# Substitutions in a minibinder against a family 29 glycosyltransferase

The target is a glycosyltransferase family 29 protein from Hyphomicrobiales.

Target sequence: MEFFAGKSVAIVGNAESLLTGNHGAEIEAHDLVLRMNRGVPTKPESQGSRTDVLVFAQFHTVAKFVNAFQARHLIWMSWFDQEGVDEGPALPEGIVFYDARRRSALMGRLKARPSVGAMVIDLVASSGVKTATVFGFDFKRTNTYYRQKVHIGPHDYDSEEQFCLETVEQNGWSIVRDY

Starting binder sequence: NYSDKQIRALEKRSIGSYFRQAAKQYKKLGPKKETAERIVKEFVDDVGIDSVEEMVRKVGLESIKTPEDVMNATPEQLDEFVNRLVPVVMDLIN

The two are predicted to dock like this:
Amino acid sequence: MEFFAGKSVAIVGNAESLLTGNHGAEIEAHDLVLRMNRGVPTKPESQGSRTDVLVFAQFHTVAKFVNAFQARHLIWMSWFDQEGVDEGPALPEGIVFYDARRRSALMGRLKARPSVGAMVIDLVASSGVKTATVFGFDFKRTNTYYRQKVHIGPHDYDSEEQFCLETVEQNGWSIVRDY
Amino acid sequence: NYSDKQIRALEKRSIGSYFRQAAKQYKKLGPKKETAERIVKEFVDDVGIDSVEEMVRKVGLESIKTPEDVMNATPEQLDEFVNRLVPVVMDLIN
């Protein structure tokens, strides 16, 4: 993704614990703010307001929210949607797929289906960014702030945490934890 | 940003791809009731459909009504099922 090259990126996950912090200004100070799924910010002082990149697994899950983000770049992460991509209608400008080969390699690394969060970490790390800061990732220790449901999958959780923390360390990124 | 027409086209594509791949995964992993229920429940939760029973009733396809029907379906039968399912889902979420 050439629009990432040389940029500082705030990677903003959807953990409910994000709402307890005051990171809005820090998030907004980045060149690009990346948000995921249905995570339309609701508390600017904690989350910021700007979205430059929206990432999602399945378009139908964000269809009602997509324009609320006003993101210039959309990244479609679902491995379910890639069958027939070359044969389907052209995507509207600003929408691209996450590389299926990278997703397959990540799935092998995690030994489980990757979350959108894990795929974002891999994508940004491979995109020539200047730096990144990770916010709102709790590796499923809290609910998302727009959904009060427990996600079951303890082995996926441990593998994704390890992958994320290793990637942050290897790239000299920062991770902000509110839990 | 995106027009309503663009959003609906992407939504239809996404729903079709989702169910087509879900059926493929379901056949690969085996026909367990809880797997089918989980996939459907996650879908309706994600798109805000109020009733799974209404969705199933409106599809009305005689060749695919049960998990076993999915396991035994030909690629052509699954394509027909998904093609009928997509407009039903689009009506329910509209």
């Amino acid at each position: 993704m050439e629009f990432f090259a040389g940029k500082s990126v705030a990677i903003v996950g959807n953990a409910e614990s994000l709402l307890t912090g005051n990171h809005g200004a820090e998030i907004e100070a980045h060149d690009l703010v990346l948000r995921m799924n249905r995570g339309v910010p609701t508390k600017p002082e904690s989350q910021g307001s700007r979205t430059d990149v929206l990432v999602f697994a399945q378009f139908h899950t964000v269809a009602k929210f997509v324009n609320a983000f006003q993101a210039r770049h959309l990244i479609w992460m679902s491995w379910f949607d890639q069958e027939g991509v070359d044969e389907g209608p052209a995507l509207p400008e600003g929408i691209v797929f996450y590389d299926a080969r990278r997703r397959s390699a990540l799935m092998g690394r995690l030994k489980a289906r990757p979350s959108v969060g894990a795929m974002v970490i891999d994508l940004v790390a491979s995109s020539g960014v200047k730096t990144a800061t990770v916010f709102g990732f709790d590796f499923k220790r809290t609910n998302t702030y727009y959904r009060q449901k427990v996600h079951i999958g303890p082995h996926d959780y441990d593998s994704e945490e390890q992958f994320c923390l290793e990637t942050v360390e290897q790239n000299g990124w920062s991770i902000v934890r509110d839990y | 940003n995106y027009s309503d027409k663009q959003i609906r086209a992407l939504e239809k594509r996404s729903i079709g791809s989702y169910f087509r791949q879900a059926a493929k995964q379901y056949k690969k992993l085996g026909p367990k009731k809880e797997t089918a229920e989980r996939i459907v429940k996650e879908f309706v939760d994600d798109v805000g459909i109020d009733s799974v029973e209404e969705m199933v009733r409106k599809v009305g396809l005689e060749s695919i009504k049960t998990p076993e029907d999915v396991m035994n379906a030909t690629p052509e039968q699954l394509d027909e099922f998904v093609n009928r399912l997509v407009p039903v889902v689009m009506d329910l979420i509209n």

Every structure and binding effect described here is predicted by computation rather than measured.

## 1. K24Y

K24, in the binder's first helix, forms a salt bridge with the target's E83. What happens when tyrosine takes its place?

The variant ranks about level with the starting design, which remains the working design. Y24 gives up the salt bridge and only grazes the target's V85, suggesting that this charge pair is dispensable.

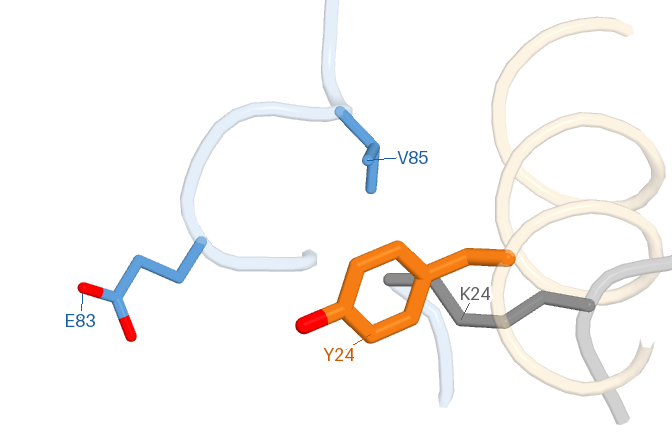
K24Y beside the target's E83 and V85, with the old side chain in gray, the new one in orange and target residues in blue. In every panel, a dashed line is a polar contact in that particular model; the discussion ignores those that don't recur across predictions.

## 2. I15N

In the same helix, I15 rests against the target's H60. How does a polar asparagine fare here?

The variant is predicted to bind far worse and is dropped. Its placement on the target is too uncertain for contacts to be read. Asparagine probably removes a nonpolar surface needed against H60, and it also tends to suit helices poorly.

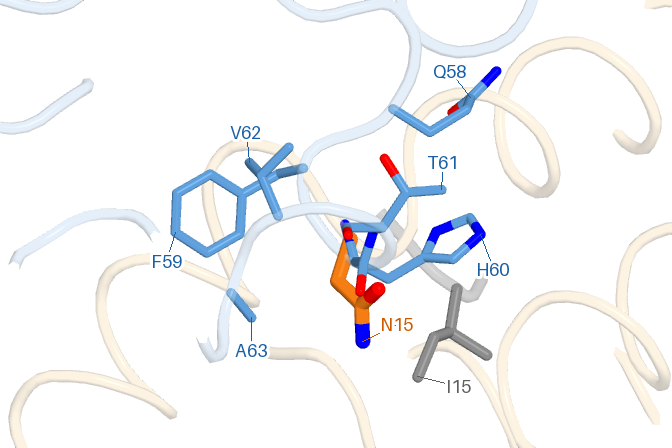
I15N laid onto the earlier design's pose, near target residues Q58 to A63.

## 3. I15L

What if I15, with its contact to the target's H60, becomes leucine instead?

Predicted binding is essentially unchanged, and isoleucine stays. L15 lies against H60 too. Taken with the asparagine result, this suggests that nonpolar character matters more here than the exact branching of the side chain.

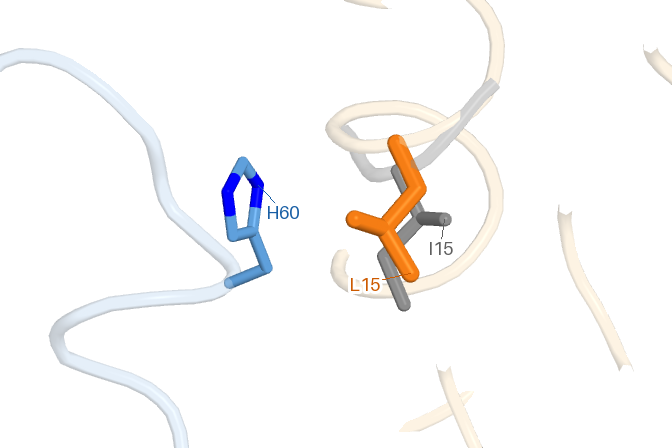
I15L next to the target's H60.

## 4. N1G

N1, in the binder's opening loop, touches N67 in a target helix. What follows from removing its side chain with glycine?

The variant ranks alongside the working design and is not kept. G1 hardly reaches N67, so the asparagine side chain seems to contribute little.

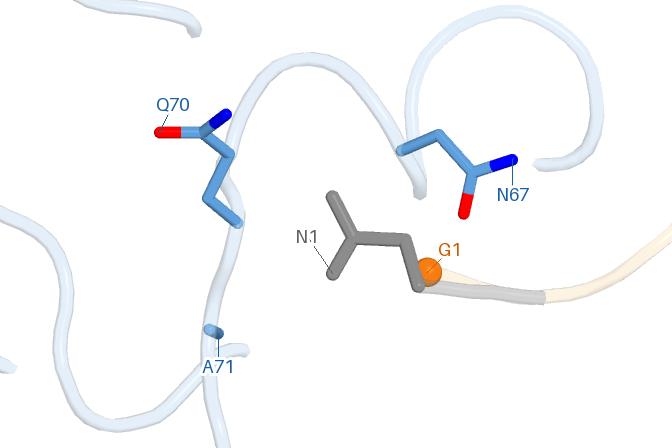
N1G with the target's N67, Q70 and A71.

## 5. Q21W

Q21, in the first helix, leans on F80 in a target loop. What does tryptophan do in its place?

It is predicted to stabilize the complex, and this variant becomes the working design. W21 still meets F80, while the binder's I7 and Q25 lose touch with the target's A63 and F80, respectively. The likely gain is in the quality of the contact, since a broad aromatic ring can cover phenylalanine better than a polar amide can.

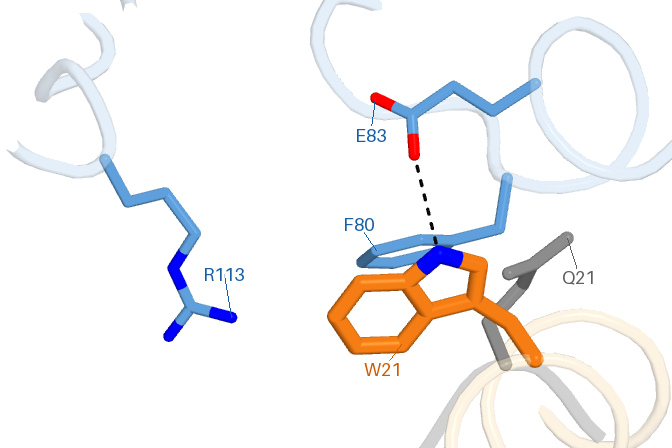
Q21W with the target's F80, E83 and R113.

## 6. S14T

The binder's S14 sits against the target's F59, H60 and W76, hydrogen bonding to the backbone of F59 and H60 and to the H60 side chain. How does threonine compare?

The variant scores below the working design, so serine stays. T14 touches the same residues but trades those hydrogen bonds for one to the target's Q58. Its extra methyl group probably keeps the hydroxyl from sitting as serine's does, and new contacts elsewhere along the helix do not compensate.

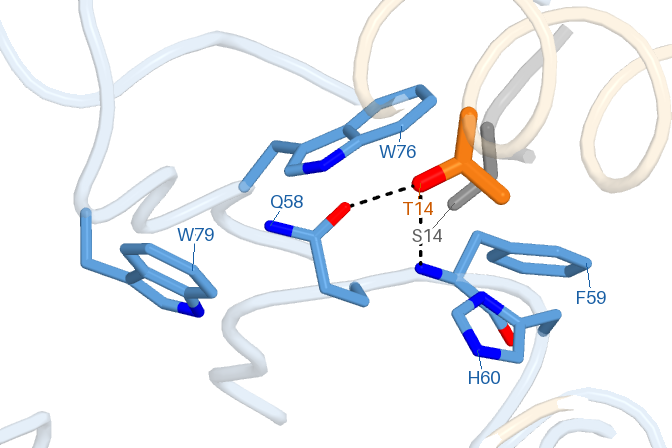
S14T among the target's Q58, F59, H60, W76 and W79.

## 7. I39M

I39, in the binder's second helix, has no consistent contact with the target. What comes of a longer, more flexible methionine?

The ranking hardly moves, and the substitution is set aside. M39 just brushes the target's R113, apparently too lightly to matter. A new salt bridge between the binder's R13 and the target's D86 brings no net benefit either.

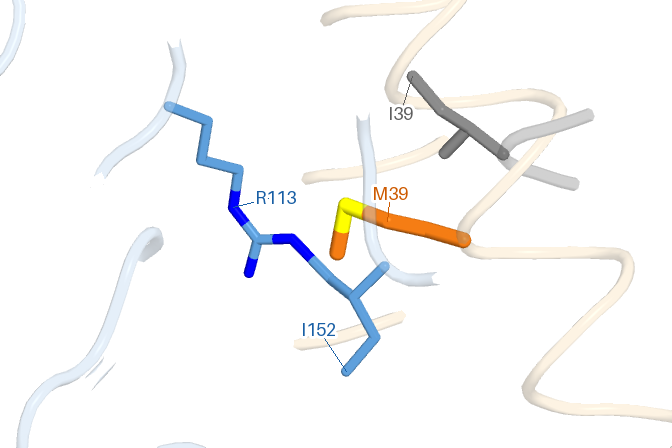
I39M near the target's R113 and I152, with the old binder laid onto the new pose.

## 8. L10Q

In the first helix, L10 nestles against the target's F59 and P92. What is the effect of glutamine here?

The variant is predicted to bind about as well, and leucine is retained. Q10 keeps both contacts, perhaps because its methylene groups can stand in for part of leucine's nonpolar surface. The binder's Q6 also reaches P92, which may help offset any loss.

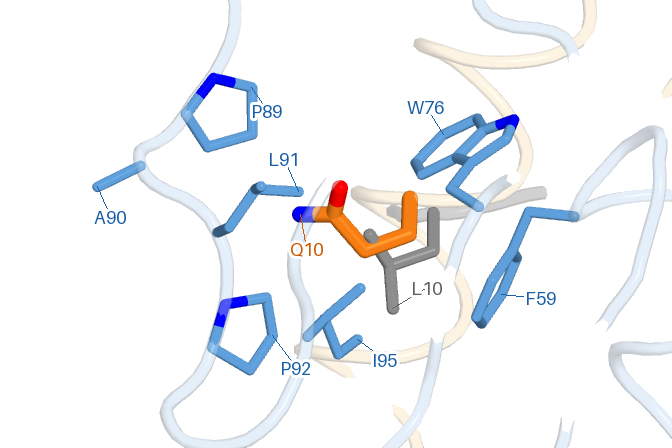
L10Q with the target's F59, W76, P89 to P92 and I95.

## 9. N1M

In the working design, N1 touches the target's N67 and hydrogen bonds to its Q70. How does methionine perform at this position?

The variant ranks better and becomes the working design, which now carries Q21W and N1M. M1 keeps the N67 contact without the hydrogen bond. The contacts alone do not explain the gain, though a long nonpolar side chain may lie against N67 more favorably than asparagine or glycine.

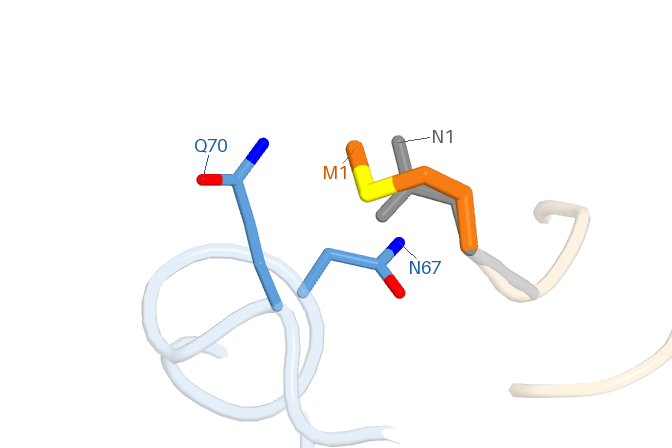
N1M beside the target's N67 and Q70.

## 10. M1E

M1 now lies against the target's N67. What happens when it becomes glutamate, similar in length but negatively charged?

Glutamate is predicted to destabilize the complex, and methionine stays. E1 still touches N67, so the difference probably lies in chemistry: a carboxylate is costly to shield from water and finds no salt bridge here.

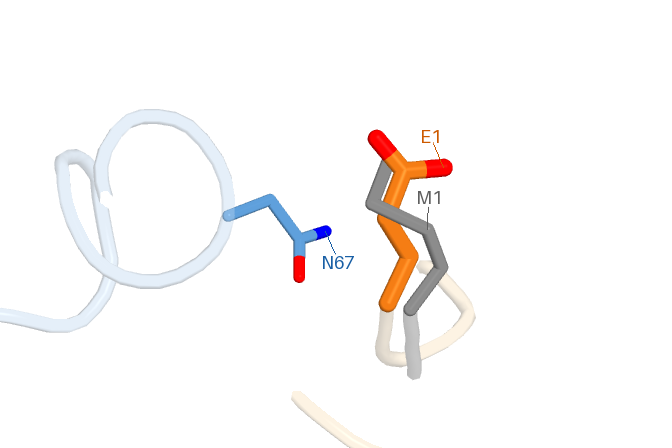
M1E next to the target's N67.

## 11. R13Q

The binder's R13 stretches across the target's W76, G88 and L91 and hydrogen bonds to the backbone of P89. What does the shorter, neutral glutamine do?

The variant is predicted to bind worse and is not carried forward. Q13 merely touches P89, without the hydrogen bond or the other contacts. Arginine probably suits this loop because its long side chain can lie along nonpolar groups while its tip donates hydrogen bonds to backbone carbonyls.

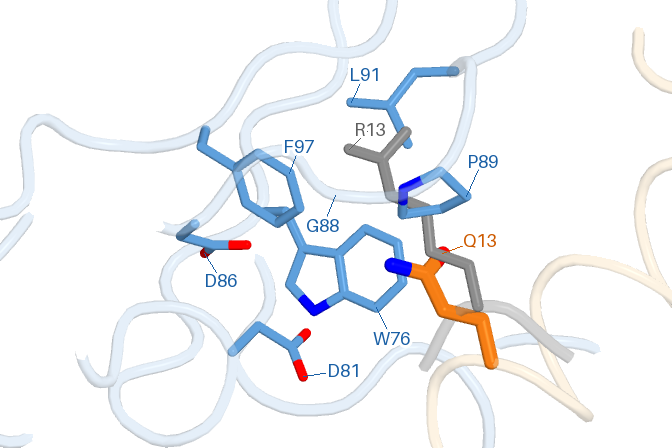
R13Q with the target's W76, D81, D86, G88, P89, L91 and F97.

## 12. E11L

E11, in the first helix, sits against the target's F59 and A63. How does leucine fare there?

This variant scores above the working design and replaces it, adding E11L to Q21W and N1M. L11 touches F59, A63 and also H60. A nonpolar side chain likely fits this largely nonpolar patch better than a charged one. Other contacts shift too: the binder's R13 gains a hydrogen bond to the target's E87 backbone, while the binder's E42 loses a salt bridge with the target's R113.

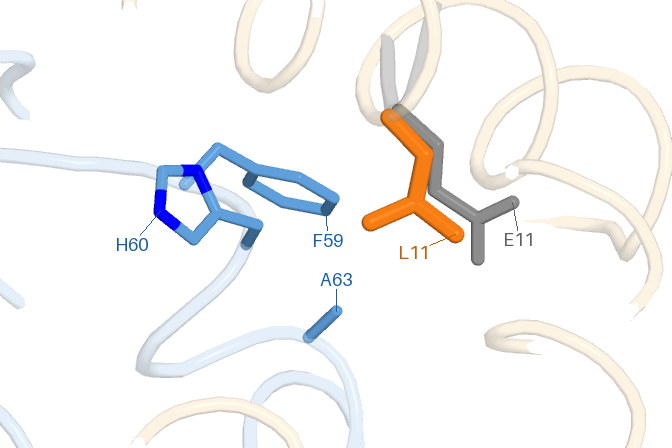
E11L against the target's F59, H60 and A63.

## 13. Q25E

In the working design, Q25 of the first helix contacts I152 in a target loop. What follows from turning its amide into glutamate's acid?

Predicted binding is much the same, and glutamine is kept. E25 leaves I152 and only skims the target's H151, which suggests that little depends on this contact.

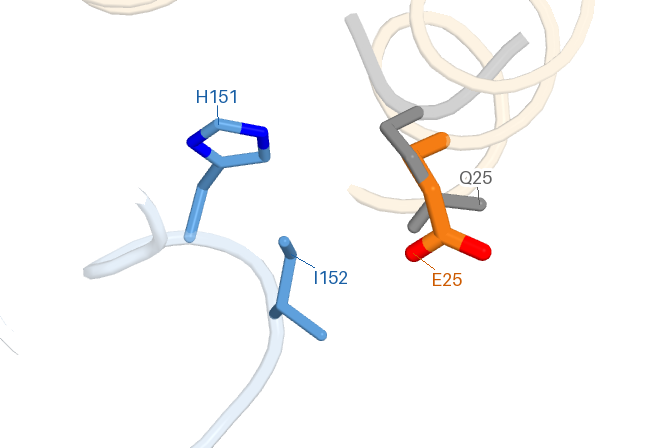
Q25E near the target's H151 and I152.

## 14. I39Y

The binder's I39 still has no lasting partner on the target. What does a large aromatic tyrosine change?

The variant ranks on a par with the working design, which stands. Y39 finds no regular partner either, so the added bulk apparently goes unused.

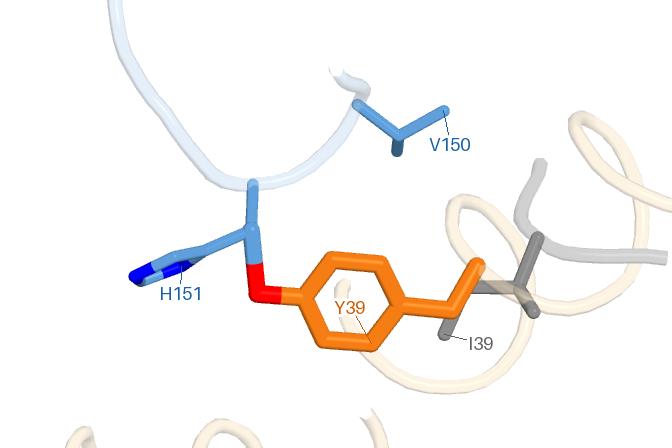
I39Y with the target's V150 and H151.

## 15. I39A

What if I39, lacking any persistent target contact, shrinks to alanine?

The ranking is again about the same, and isoleucine remains. A39 also makes no consistent contact. With methionine, tyrosine and alanine all neutral, this position seems to lie outside the useful interface.

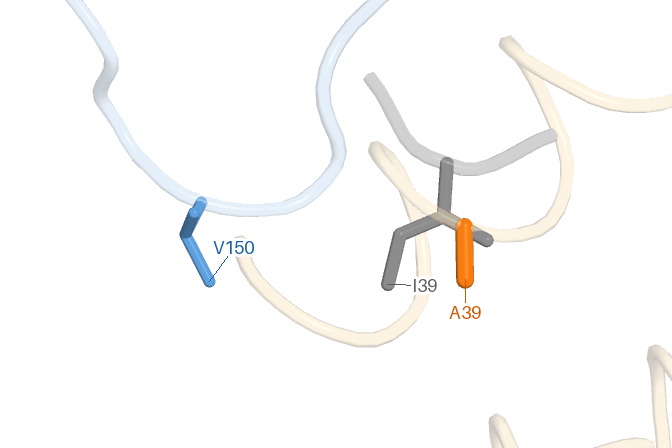
I39A with the target's V150.

## 16. V47L

V47, in the binder's second helix, touches the target's H60. How does the larger leucine compare?

There is no clear change in predicted binding, so valine stays. L47 preserves the H60 contact. As at position 15, either of two aliphatic side chains appears to serve.

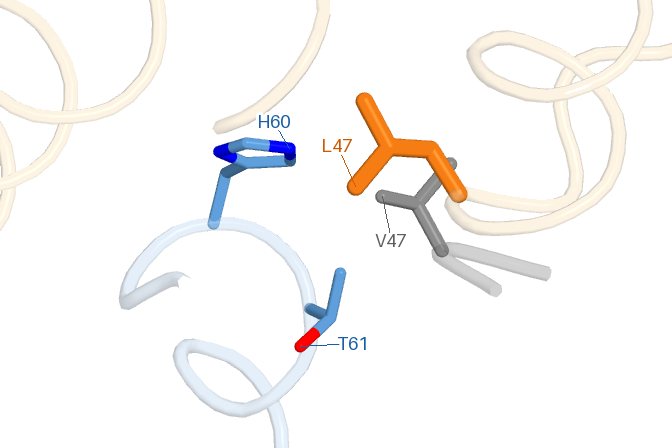
V47L beside the target's H60 and T61.

## 17. L92E

L92, in the binder's fifth helix, only grazes the target's K64. What happens with glutamate, whose charge is opposite to lysine's?

The variant ranks about even and is not adopted. E92 makes no regular contact with the target and forms no salt bridge with K64. Opposite charges probably need to be held closer than this to help.

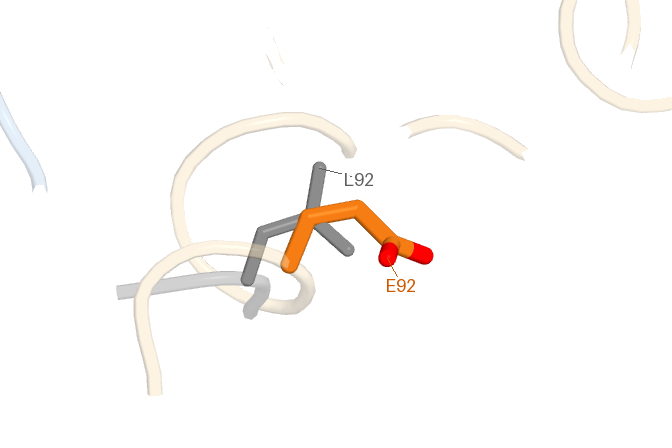
L92E, with no target residue close enough to be drawn.

## What this target wants from a binder

The best design overall carries N1M, E11L and Q21W, and it ranks far better than the starting design, with a confidently predicted interface.

Final binder sequence: MYSDKQIRALLKRSIGSYFRWAAKQYKKLGPKKETAERIVKEFVDDVGIDSVEEMVRKVGLESIKTPEDVMNATPEQLDEFVNRLVPVVMDLIN

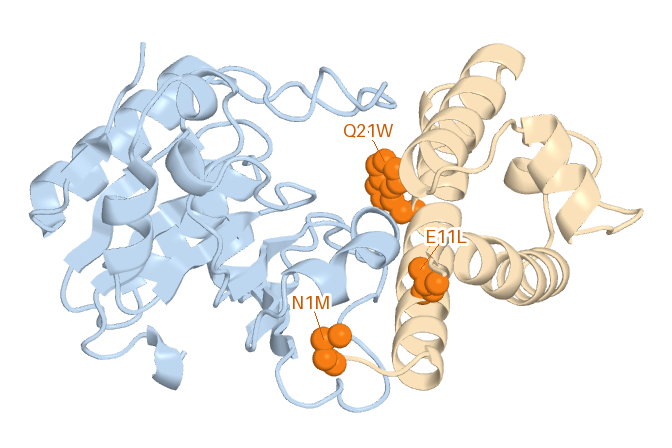
The whole final complex, with the target in pale blue, the binder in pale orange and the side chains that differ from the start as orange spheres.

The predictions favor a binder whose first helix lies across the target's F59, H60, A63 and W76. At the center, they prefer a small serine at binder position 14, hydrogen bonded to F59 and H60. Around it they favor leucine at 11 and isoleucine or leucine at 15, while position 10 accepts leucine or glutamine. The binder's Y18, F43 and V47 also surround H60, and leucine serves equally well at 47.

Along the target's loops, the predictions favor arginine at binder position 13, which in the final model lies against W76, V85 and F97 and hydrogen bonds to the backbone of V85, E87 and P89. They also favor tryptophan at 21, which there meets F80, E83 and I152. At the binder's N-terminus, methionine is preferred against the target's N67. The binder's Y2, against the target's V66, L74, P92 and I95, and its D46, paired with the target's R38, also form part of the modelled interface, but neither was varied.

Above all, the predictions argue against asparagine at binder position 15. They also disfavor threonine at 14, glutamine at 13 and glutamate at 1 or 11. The substitutions tried at 24, 25, 39 and 92 make little difference, so the better prospects appear to lie in fitting nonpolar side chains to surfaces the binder already touches while preserving the hydrogen bonds of S14 and R13.